Biochemist: How does a nanobody grip a helical surface where aromatic side chains lie among charged and polar ones? It has to cover the rings without stranding the polar groups beside them. Our target is a MarR family DNA-binding transcriptional regulator from Halobacteroidaceae.

The target sequence, possibly a single domain, is: MNDGVQEVEMLLRTISSKINKETKDNLSKFNLNKSRFFVLIIVSKYENITMGELKKEMHLACSSITNLVDKLEDDNLLKRSRSKEDRRVINLHLTEKGEELLESIMTFRCQYINQAIKKLDVTETLQLKDTLKKINQLLGESSC

The starting nanobody is: EVQLVESGGGLVQAGGSLRLSCVASGIIISDNLMAWYRQPPGNERDWVATIIRKPTNYADSVKGRFTVSRDNAKNTLYLQMNSLEPEDTATYYCWDSLNKIWGQGTLVTVSS

In silico complex, binder last:
């Protein structure tokens, strides 16, 4: 018989792939790809993130992160600013346009999966959320 | 029962303007990812504009001339088309990406 863990891995991968497929055309219509979208998420998550901190979160070479940030700034989705404390430090912020775009894409992704989730009863939905949260925490114990 | 119905098409002179409407029934399109497409005679359906809640973007060929908007109270998506050119002649379709529904189309003819 198949291993239940193998089926869980396949289902998580397949569900994630379905969500990403549904958003792919929408990302491209706004000149985003996966990497640029992920930058918006990270910058939104961490107030006043520096270029160095973004590089660490994305595991990218310095020149690669600079190109991503340049493109997003050219599209007015993200803005550089110099730190008041150290002019050599560059902080990153989403613009109002960037925040609205990120929120709108995330809303669409939530609407998509809710077409399935709304057919579950309340108990099933709560158990799913709690179990996924536990798995995520256990996998992420090596922190950030 | 669930449908999108476009209206506002017609014959217009080059340089003129038209406003298309897309009225949804049987579903609520508030905050949905909505788009306009057009199909020129004898050609495939081309993307024109997309709106995701508020953010909008446009195909290069229509930037600065066309504006997409919506009125959530009327459950309606709009396309304002200004400075129309003969190349804008097409059947225009409304698209709801979440529900995967096309409208029936409305014909726009731009004469020189």
């Amino acid at each position: 018989m198949n291993d239940g863990v193998q089926e869980v891995e396949m289902l998580l991968r397949t569900i994630s792939s379905k969500i990403n497929k549904e958003t792919k055309d929408n990302l491209s219509k706004f000149n985003l790809n996966k990497s640029r979208f992920f930058v918006l998420i990270i910058v939104s998550k961490y107030e006043n993130i520096t270029m160095g901190e973004l590089k660490k979160e994305m595991h990218l070479a310095c020149s690669s992160i600079t190109n991503l940030v340049d493109k997003l700034e050219d599209d007015n989705l993200l803005k550089r600013s110099r730190s008041k404390e150290d002019r050599r430090v560059i902080n990153l912020h989403l613009t109002e346009k960037g925040e609205e775009l990120l929120e709108s894409i995330m809303t669409f992704r939530c609407q998509y999966i809710n077409q399935a989730i709304k057919k579950l009863d309340v108990t099933e939905t709560l158990q799913l959320k709690d179990t996924l949260k536990k798995i995520n925490q256990l996998l992420g114990e090596s922190s950030c | 029962e669930v449908q999108l119905v476009e209206s506002g098409g017609g014959l217009v002179q080059a340089g003129g303007s038209l406003r298309l409407s897309c009225v949804a029934s049987g579903i609520i399109i508030s905050d949905n990812l909505m788009a306009w497409y057009r199909q020129p005679p004898g050609n495939e359906r081309d993307w024109v504009a997309t709106i995701i809640r508020k953010p909008t973007n446009y195909a290069d060929s229509v930037k600065g001339r066309f504006t997409v908007s919506r009125d959530n109270a009327k459950n309606t998506l709009y396309l304002q088309m200004n400075s129309l050119e003969p190349e804008d002649t097409a059947t225009y379709y409304c698209w709801d990406s979440l529900n995967k529904i096309w409208g029936q189309g409305t014909l726009v003819t731009v004469s020189s």

Structural biologist: Every structure here, and every gain, loss or tie, is a computational estimate rather than a measurement. Numbering is sequential along each chain, not by an antibody scheme. The nanobody starts over the target's loop residues Lys29 and Phe30 and the neighbouring helices, which carry Ser104 and Phe108. Each design is compared with the parent, the best so far.

Biochemist: Is predicted binding lower or higher after Asn57→Thr in CDR2?

Structural biologist: Higher, so this becomes the parent. Threonine keeps asparagine's hydrogen bond to the target's Lys29 backbone and its contact with Phe30. It also rests against Lys29, perhaps helped by its methyl group, while the binder's Tyr37 gains a hydrogen bond to that lysine.

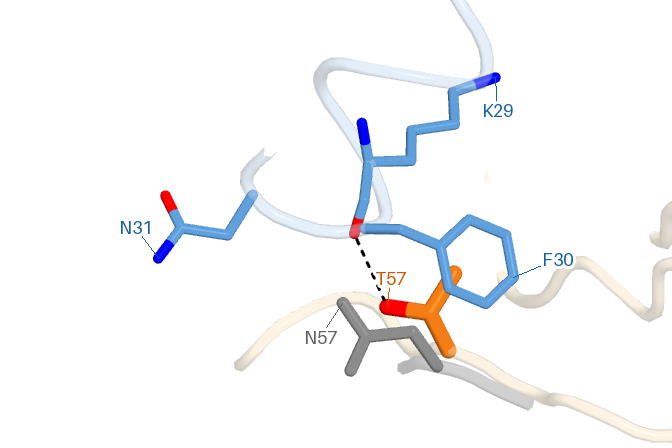
Asn57→Thr beside the target's Lys29, Phe30 and Asn31, with the old side chain gray, the new one orange and target residues blue. Throughout, dashed lines are the polar contacts of just the one model drawn; the text counts only contacts that most of the models share.

Biochemist: Would Asn32→Arg + Pro55→Thr be expected to bind less well than the parent?

Structural biologist: No, better, and both carry forward. In CDR1, Arg32 gives up a hydrogen bond to the target's Gln111, but the binder's Asp31 backbone makes one instead. In CDR2, Thr55 loses proline's contacts with the target's Glu100 and Leu101, stays on Phe30 and hydrogen-bonds to Ser104. Its hydroxyl may help, though neither substitution is isolated.

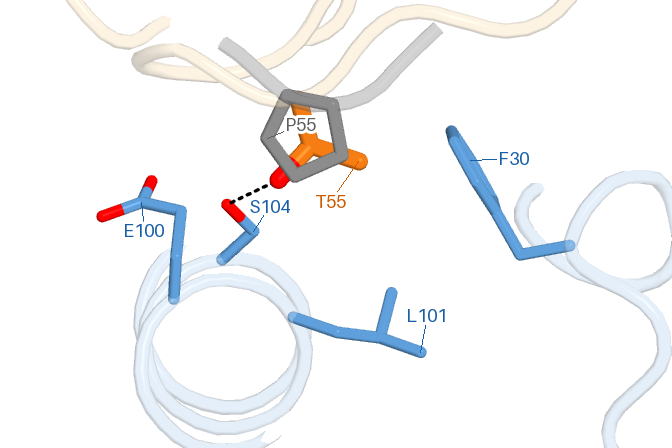
Pro55→Thr with the target's Phe30, Glu100, Leu101 and Ser104.

Biochemist: Is Thr50→Pro + Arg53→Asn + Leu98→Ile predicted to harm or help the complex?

Structural biologist: To harm it greatly. In CDR2, Pro50 adds contact with the target's Lys29, but Asn53 trades arginine's salt bridge to Glu100 and its reach along the helix for a hydrogen bond to Ser104. In CDR3, Ile98 misses the target's Tyr112, which leucine touches. The binder's Ile52 also loses its backbone bond to Ser104, so several causes are plausible.

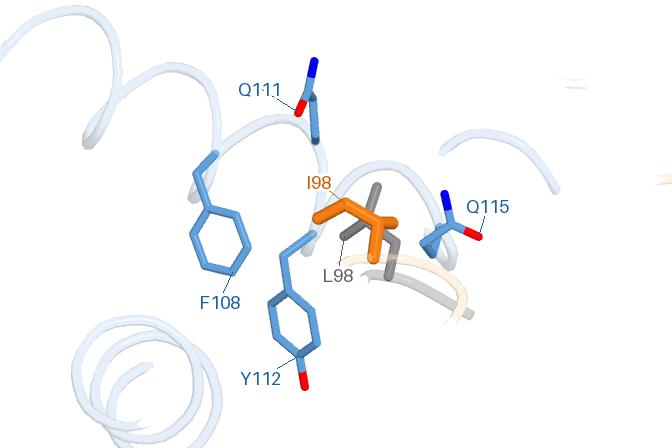
Leu98→Ile with the target's Phe108, Gln111, Tyr112 and Gln115.

Biochemist: Describe how Leu33→Asn + Thr50→Ala binds in the model.

Structural biologist: Far more weakly than the parent, with no reliable placement. Leu33 in CDR1 normally lies against the target's Asn26 and Phe108, and Thr50 against Phe30. Making one polar and shortening the other probably uncovers those rings.

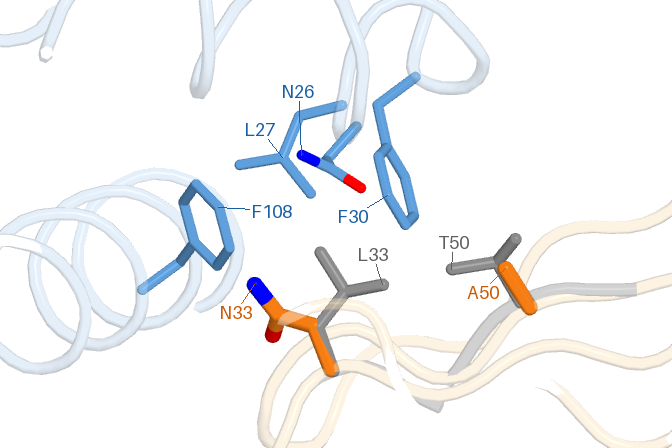
Leu33→Asn + Thr50→Ala, laid onto the parent's pose, with the target's Asn26, Leu27, Phe30 and Phe108.

Biochemist: Does computed binding fall or rise with Leu33→Trp + Leu98→Thr + Asn99→Ser?

Structural biologist: It falls steeply, and the pose is uncertain. Both leucines contact the target's Phe108 in the parent, whereas Asn99 in CDR3 only grazes Gln115. Tryptophan may be too bulky and threonine too short.

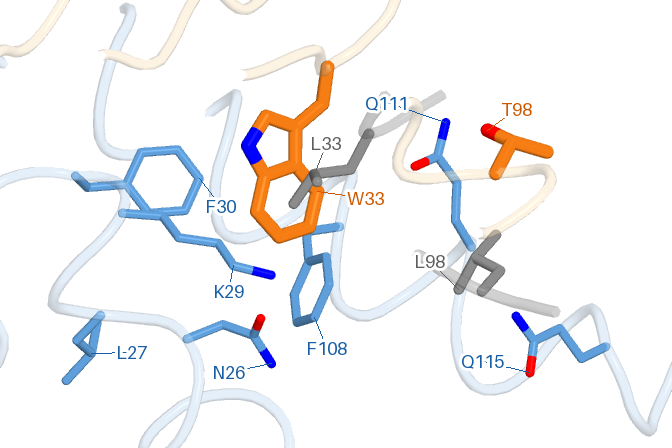
Leu33→Trp + Leu98→Thr near the target's Asn26, Phe30, Phe108 and Gln111.

Biochemist: Would Thr50→Met + Thr56→Ile weaken predicted binding?

Structural biologist: No, it strengthens it, giving a new parent. Thr50 touches the target's Phe30, while the longer, flexible methionine spans both that ring and Lys29. Position 56 in CDR2 goes from no lasting contact to brushing Phe30. Both may improve the nonpolar cover over this loop.

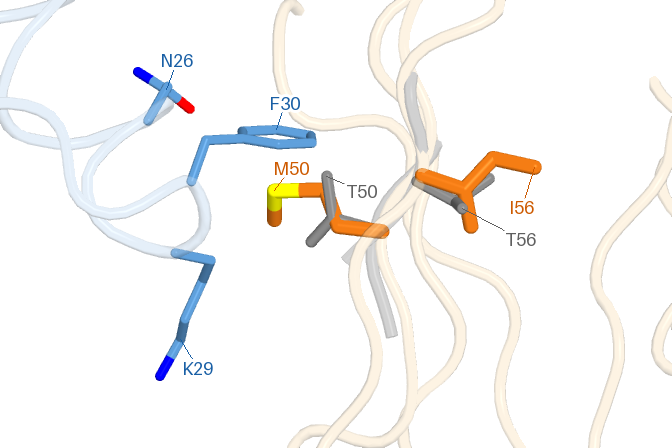
Thr50→Met + Thr56→Ile with the target's Asn26, Lys29 and Phe30.

Biochemist: Is Arg32→Trp + Met50→Ile + Arg53→Lys harmful or helpful in the predictions?

Structural biologist: Very harmful, leaving no trustworthy pose. The parent's Arg53 forms salt bridges with the target's Glu100 and Glu103, and lysine keeps the charge but lacks the broad guanidinium group. Yet Met50's fit on the target's loop and Arg32's light touch on Gln111 are altered too, so the blame is unresolved.

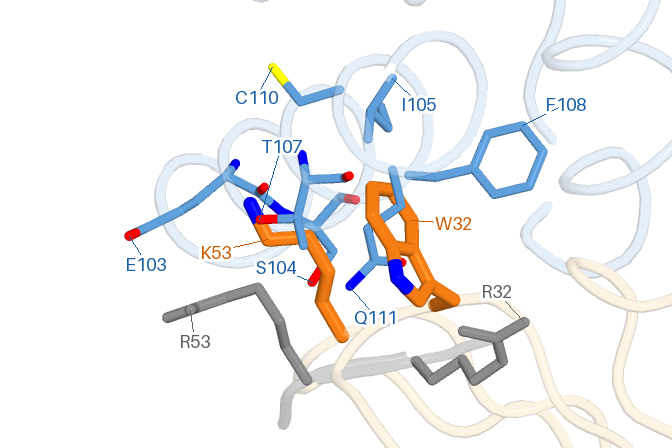
Arg53→Lys + Arg32→Trp, laid onto the parent's pose, near the target's Glu103, Thr107, Phe108 and Gln111.

Biochemist: How does Thr57→Asn compare with the parent?

Structural biologist: It is predicted to bind about equally, and threonine stays. Asparagine keeps the bond to the target's Lys29 backbone and the Phe30 contact, losing only the packing against Lys29. Threonine's earlier advantage apparently depends on its surroundings.

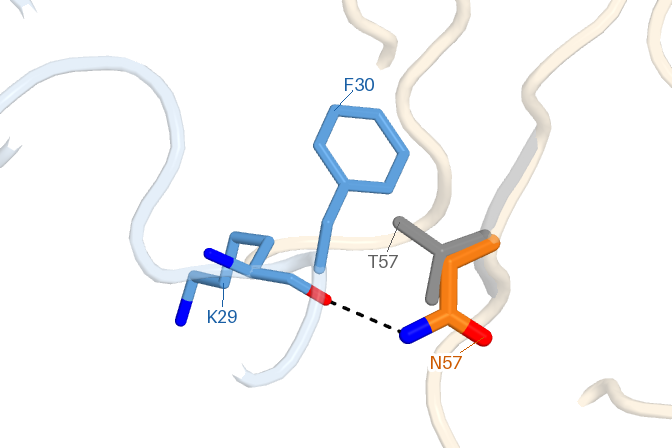
Thr57→Asn with the target's Lys29 and Phe30.

Biochemist: Is modelled binding lower or higher after Leu33→Phe + Met50→Thr?

Structural biologist: Lower. The parent's Leu33 now touches the target's Asn26, Leu27, Phe30 and Phe108, but the flat phenylalanine misses Leu27. Thr50 only skims Lys29 and Phe30. Either loss of packing could be responsible.

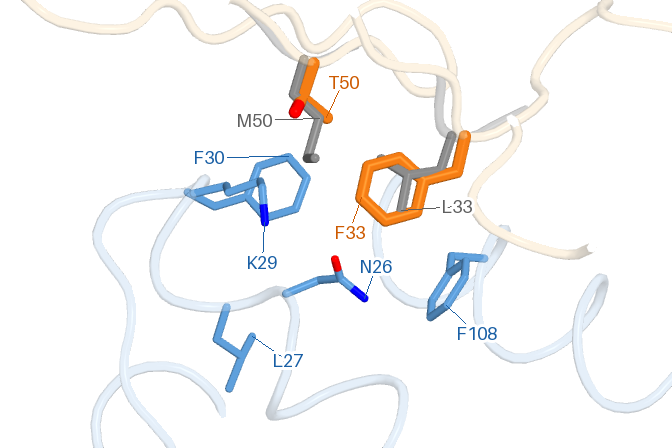
Leu33→Phe + Met50→Thr with the target's Asn26, Leu27, Lys29, Phe30 and Phe108.

Biochemist: Would Arg32→Tyr be expected to bind less well?

Structural biologist: Yes, less well. Both side chains merely brush the target's Gln111, so the local contacts don't explain it. Elsewhere the fit shifts: the binder's Leu33 leaves Leu27 and its Ile52 leaves Phe30, although Met50 gains the target's Asn26 and Ile52 gains Thr107.

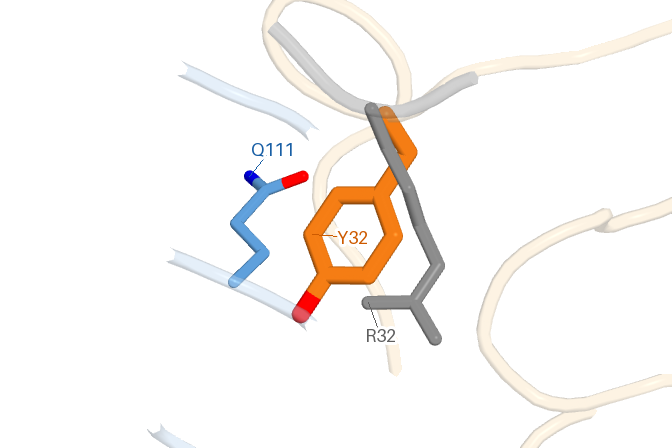
Arg32→Tyr beside the target's Gln111.

Biochemist: Does Ser30→Glu, in the binder's CDR1, harm or help?

Structural biologist: Neither; it is computed to be roughly neutral, and the parent stands. Both residues sit at the rim, scarcely reaching the target's Gln111, so the added charge probably faces water.

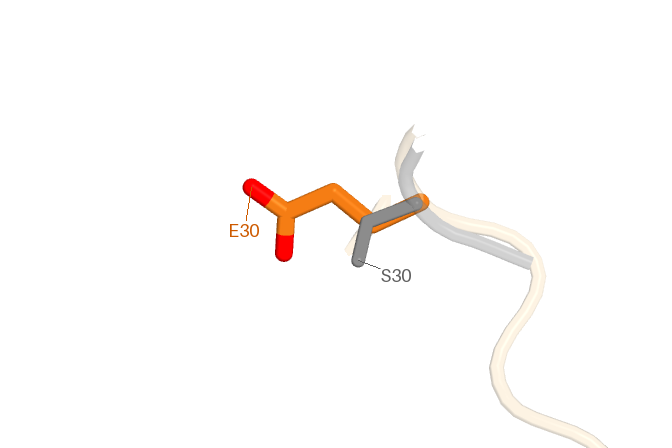
Ser30→Glu, with no target residue close enough to be drawn.

Biochemist: Describe the predicted binding of Ser30→Met + Arg32→Asn + Leu33→Phe.

Structural biologist: Much weaker than the parent's. Met30 makes no lasting contact, and position 32 moves from grazing the target's Gln111 to grazing Phe108. Phe33 reaches the target's Ile105 but again misses Leu27, and the binder's Lys54 loses a backbone bond to Glu100. The ring may nudge the interface out of register, though it is not tested alone.

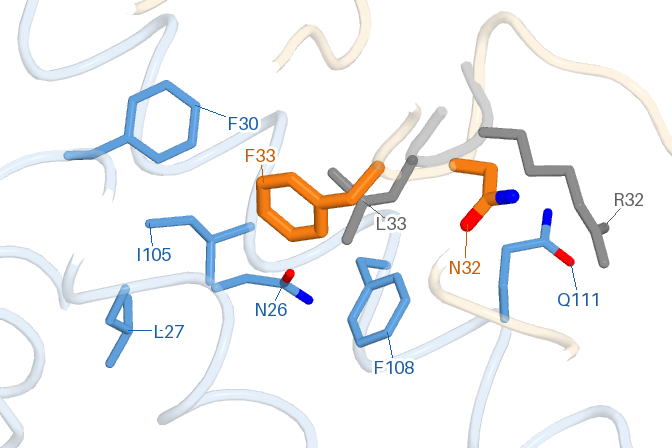
Leu33→Phe + Arg32→Asn near the target's Leu27, Phe30, Ile105, Phe108 and Gln111.

Biochemist: Is computed binding lower or higher after Ile52→Pro + Asn99→Lys?

Structural biologist: Far lower, and the binder finds no convincing position. Ile52 in CDR2 bridges the target's Phe30 and Phe108 and makes a backbone hydrogen bond to Ser104. Proline restricts the backbone and has no amide hydrogen, which could disrupt that arrangement. The parent's Asn99, hydrogen-bonded to the target's Gln115, is replaced as well.

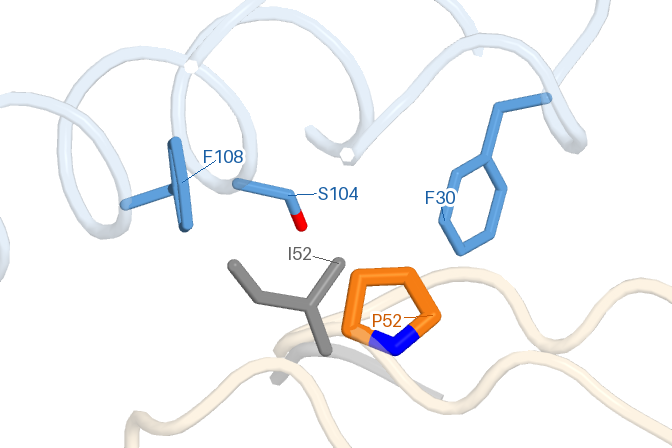
Ile52→Pro, laid onto the parent's pose, with the target's Phe30, Ser104 and Phe108.

Biochemist: Would Ile52→Met + Arg53→Thr + Thr55→Asp bind less well in the model?

Structural biologist: Yes, much less well, without a dependable pose. All these positions meet the target's Ser104 in the parent. Removing arginine and adding aspartate near the target's Glu100 and Glu103 could turn attraction into repulsion, and methionine may not reproduce isoleucine's branched shape.

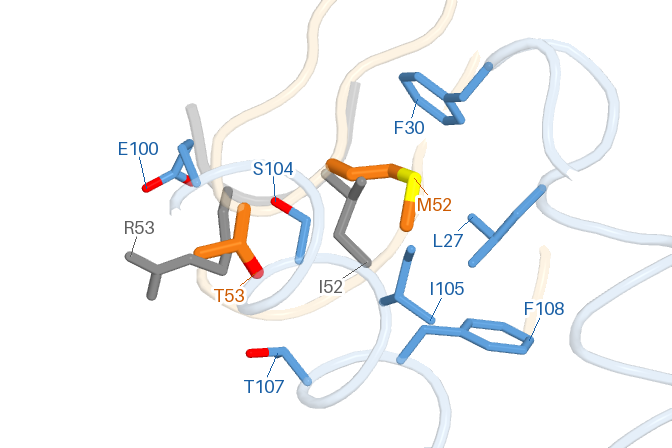
Ile52→Met + Arg53→Thr, laid onto the parent's pose, near the target's Phe30, Glu100, Ser104 and Phe108.

Biochemist: Is Ser30→Glu + Arg32→Tyr + Asn99→Arg predicted to be harmful or helpful?

Structural biologist: Helpful, and all three enter the parent. Tyr32 now lies against the target's Gln111, while Glu30 has no steady contact. Arg99 loses asparagine's bond to the target's Gln115, and the binder's Lys100 loses its salt bridge to Glu22, so the contacts explain the gain poorly. Singly, Glu30 is neutral and Tyr32 unfavorable, which points to Arg99 or to the combination.

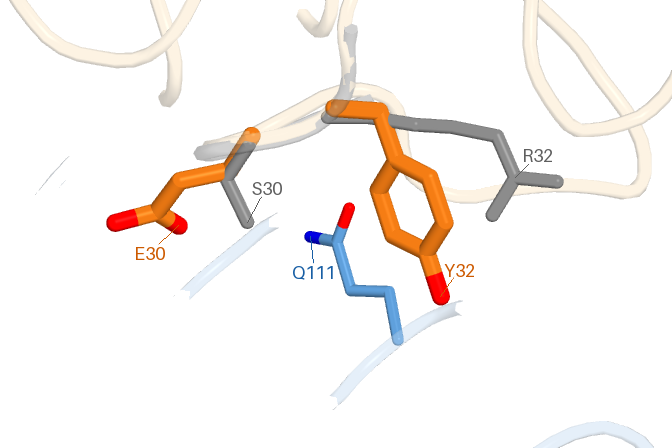
Arg32→Tyr + Ser30→Glu near the target's Gln111.

Biochemist: How is Met50→Leu + Ser97→Ile expected to bind?

Structural biologist: Far more weakly than the parent. Leu50 retains methionine's contacts with the target's Lys29 and Phe30. In CDR3, Ile97 exchanges serine's hydrogen bond to the target's Asn26 for contact with Phe108. The binder's Asp31 and Tyr32 also lose Gln111, and its Leu33 loses Asn26, suggesting that the extra bulk displaces CDR1.

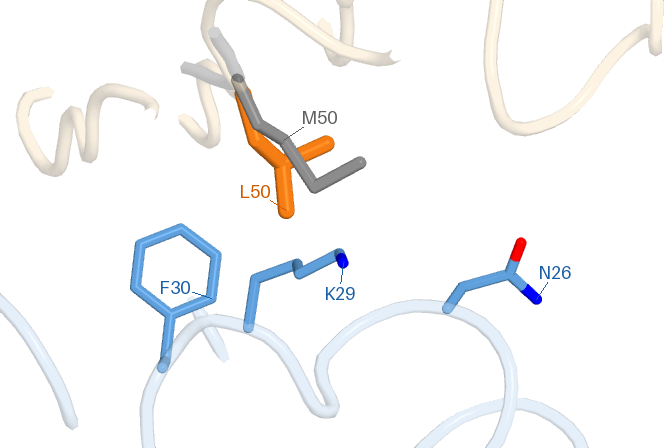
Met50→Leu with the target's Asn26, Lys29 and Phe30.

Biochemist: Is predicted binding lower or higher after Tyr32→His + Thr57→Asn?

Structural biologist: Lower. The smaller histidine only grazes the target's Gln111, and Asn57 swaps packing on Lys29 for a bond to its backbone. The binder's Lys100 regains Glu22, but its Leu98 leaves Phe108. Since Thr57→Asn is neutral in an earlier parent, histidine is the likelier cause.

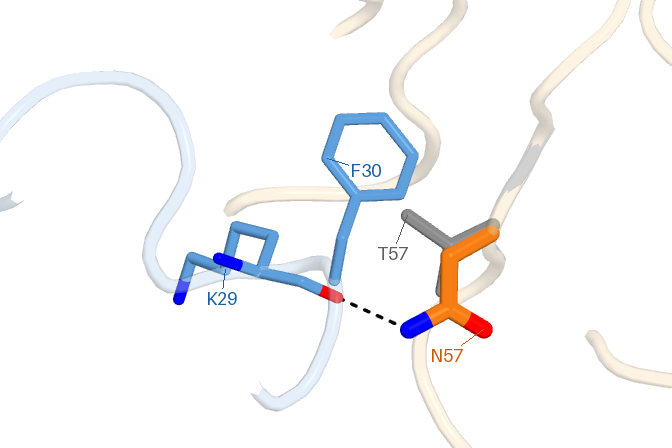
Thr57→Asn beside the target's Lys29 and Phe30.

Biochemist: Which design comes out best overall?

Structural biologist: The one carrying Ser30→Glu + Asn32→Tyr + Thr50→Met + Pro55→Thr + Thr56→Ile + Asn57→Thr + Asn99→Arg. It is predicted to bind far better than the start, with a confidently modelled interface.

Its sequence is: EVQLVESGGGLVQAGGSLRLSCVASGIIIEDYLMAWYRQPPGNERDWVAMIIRKTITYADSVKGRFTVSRDNAKNTLYLQMNSLEPEDTATYYCWDSLRKIWGQGTLVTVSS

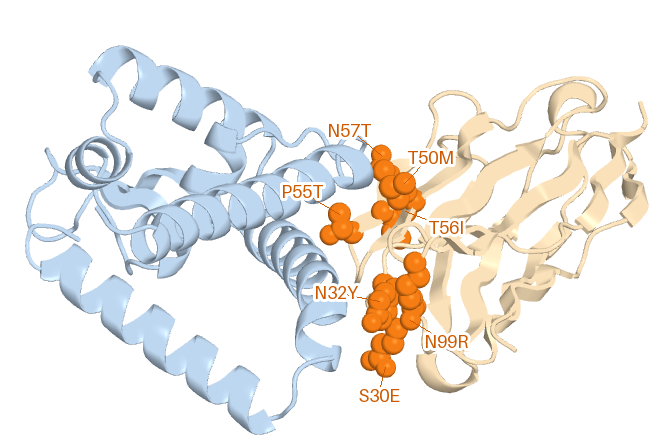
The final complex, with the target pale blue, the binder pale orange and side chains that differ from the start as orange spheres.

Biochemist: What does this target want from a binder?

Structural biologist: The predictions favor aliphatic cover for its aromatic rings: the binder's Leu33 and Ile52 across Phe30 and Phe108, Leu98 against Phe108 and Tyr112, and Met50 over Lys29 and Phe30. Around that core they favor the binder's Arg53 facing the target's glutamates, and small hydroxyl residues at 55 and 97 bonding to the target's Ser104 and Asn26. Binder position 30 tolerates serine or glutamate, while the preferences at 32 and 57 depend on context.

They disfavor designs with aromatic or polar residues at binder position 33, proline at 50 or 52, a replaced Arg53 or Leu98, aspartate at 55 or bulk at 97. Those warnings come from combined substitutions, so each remains an inference.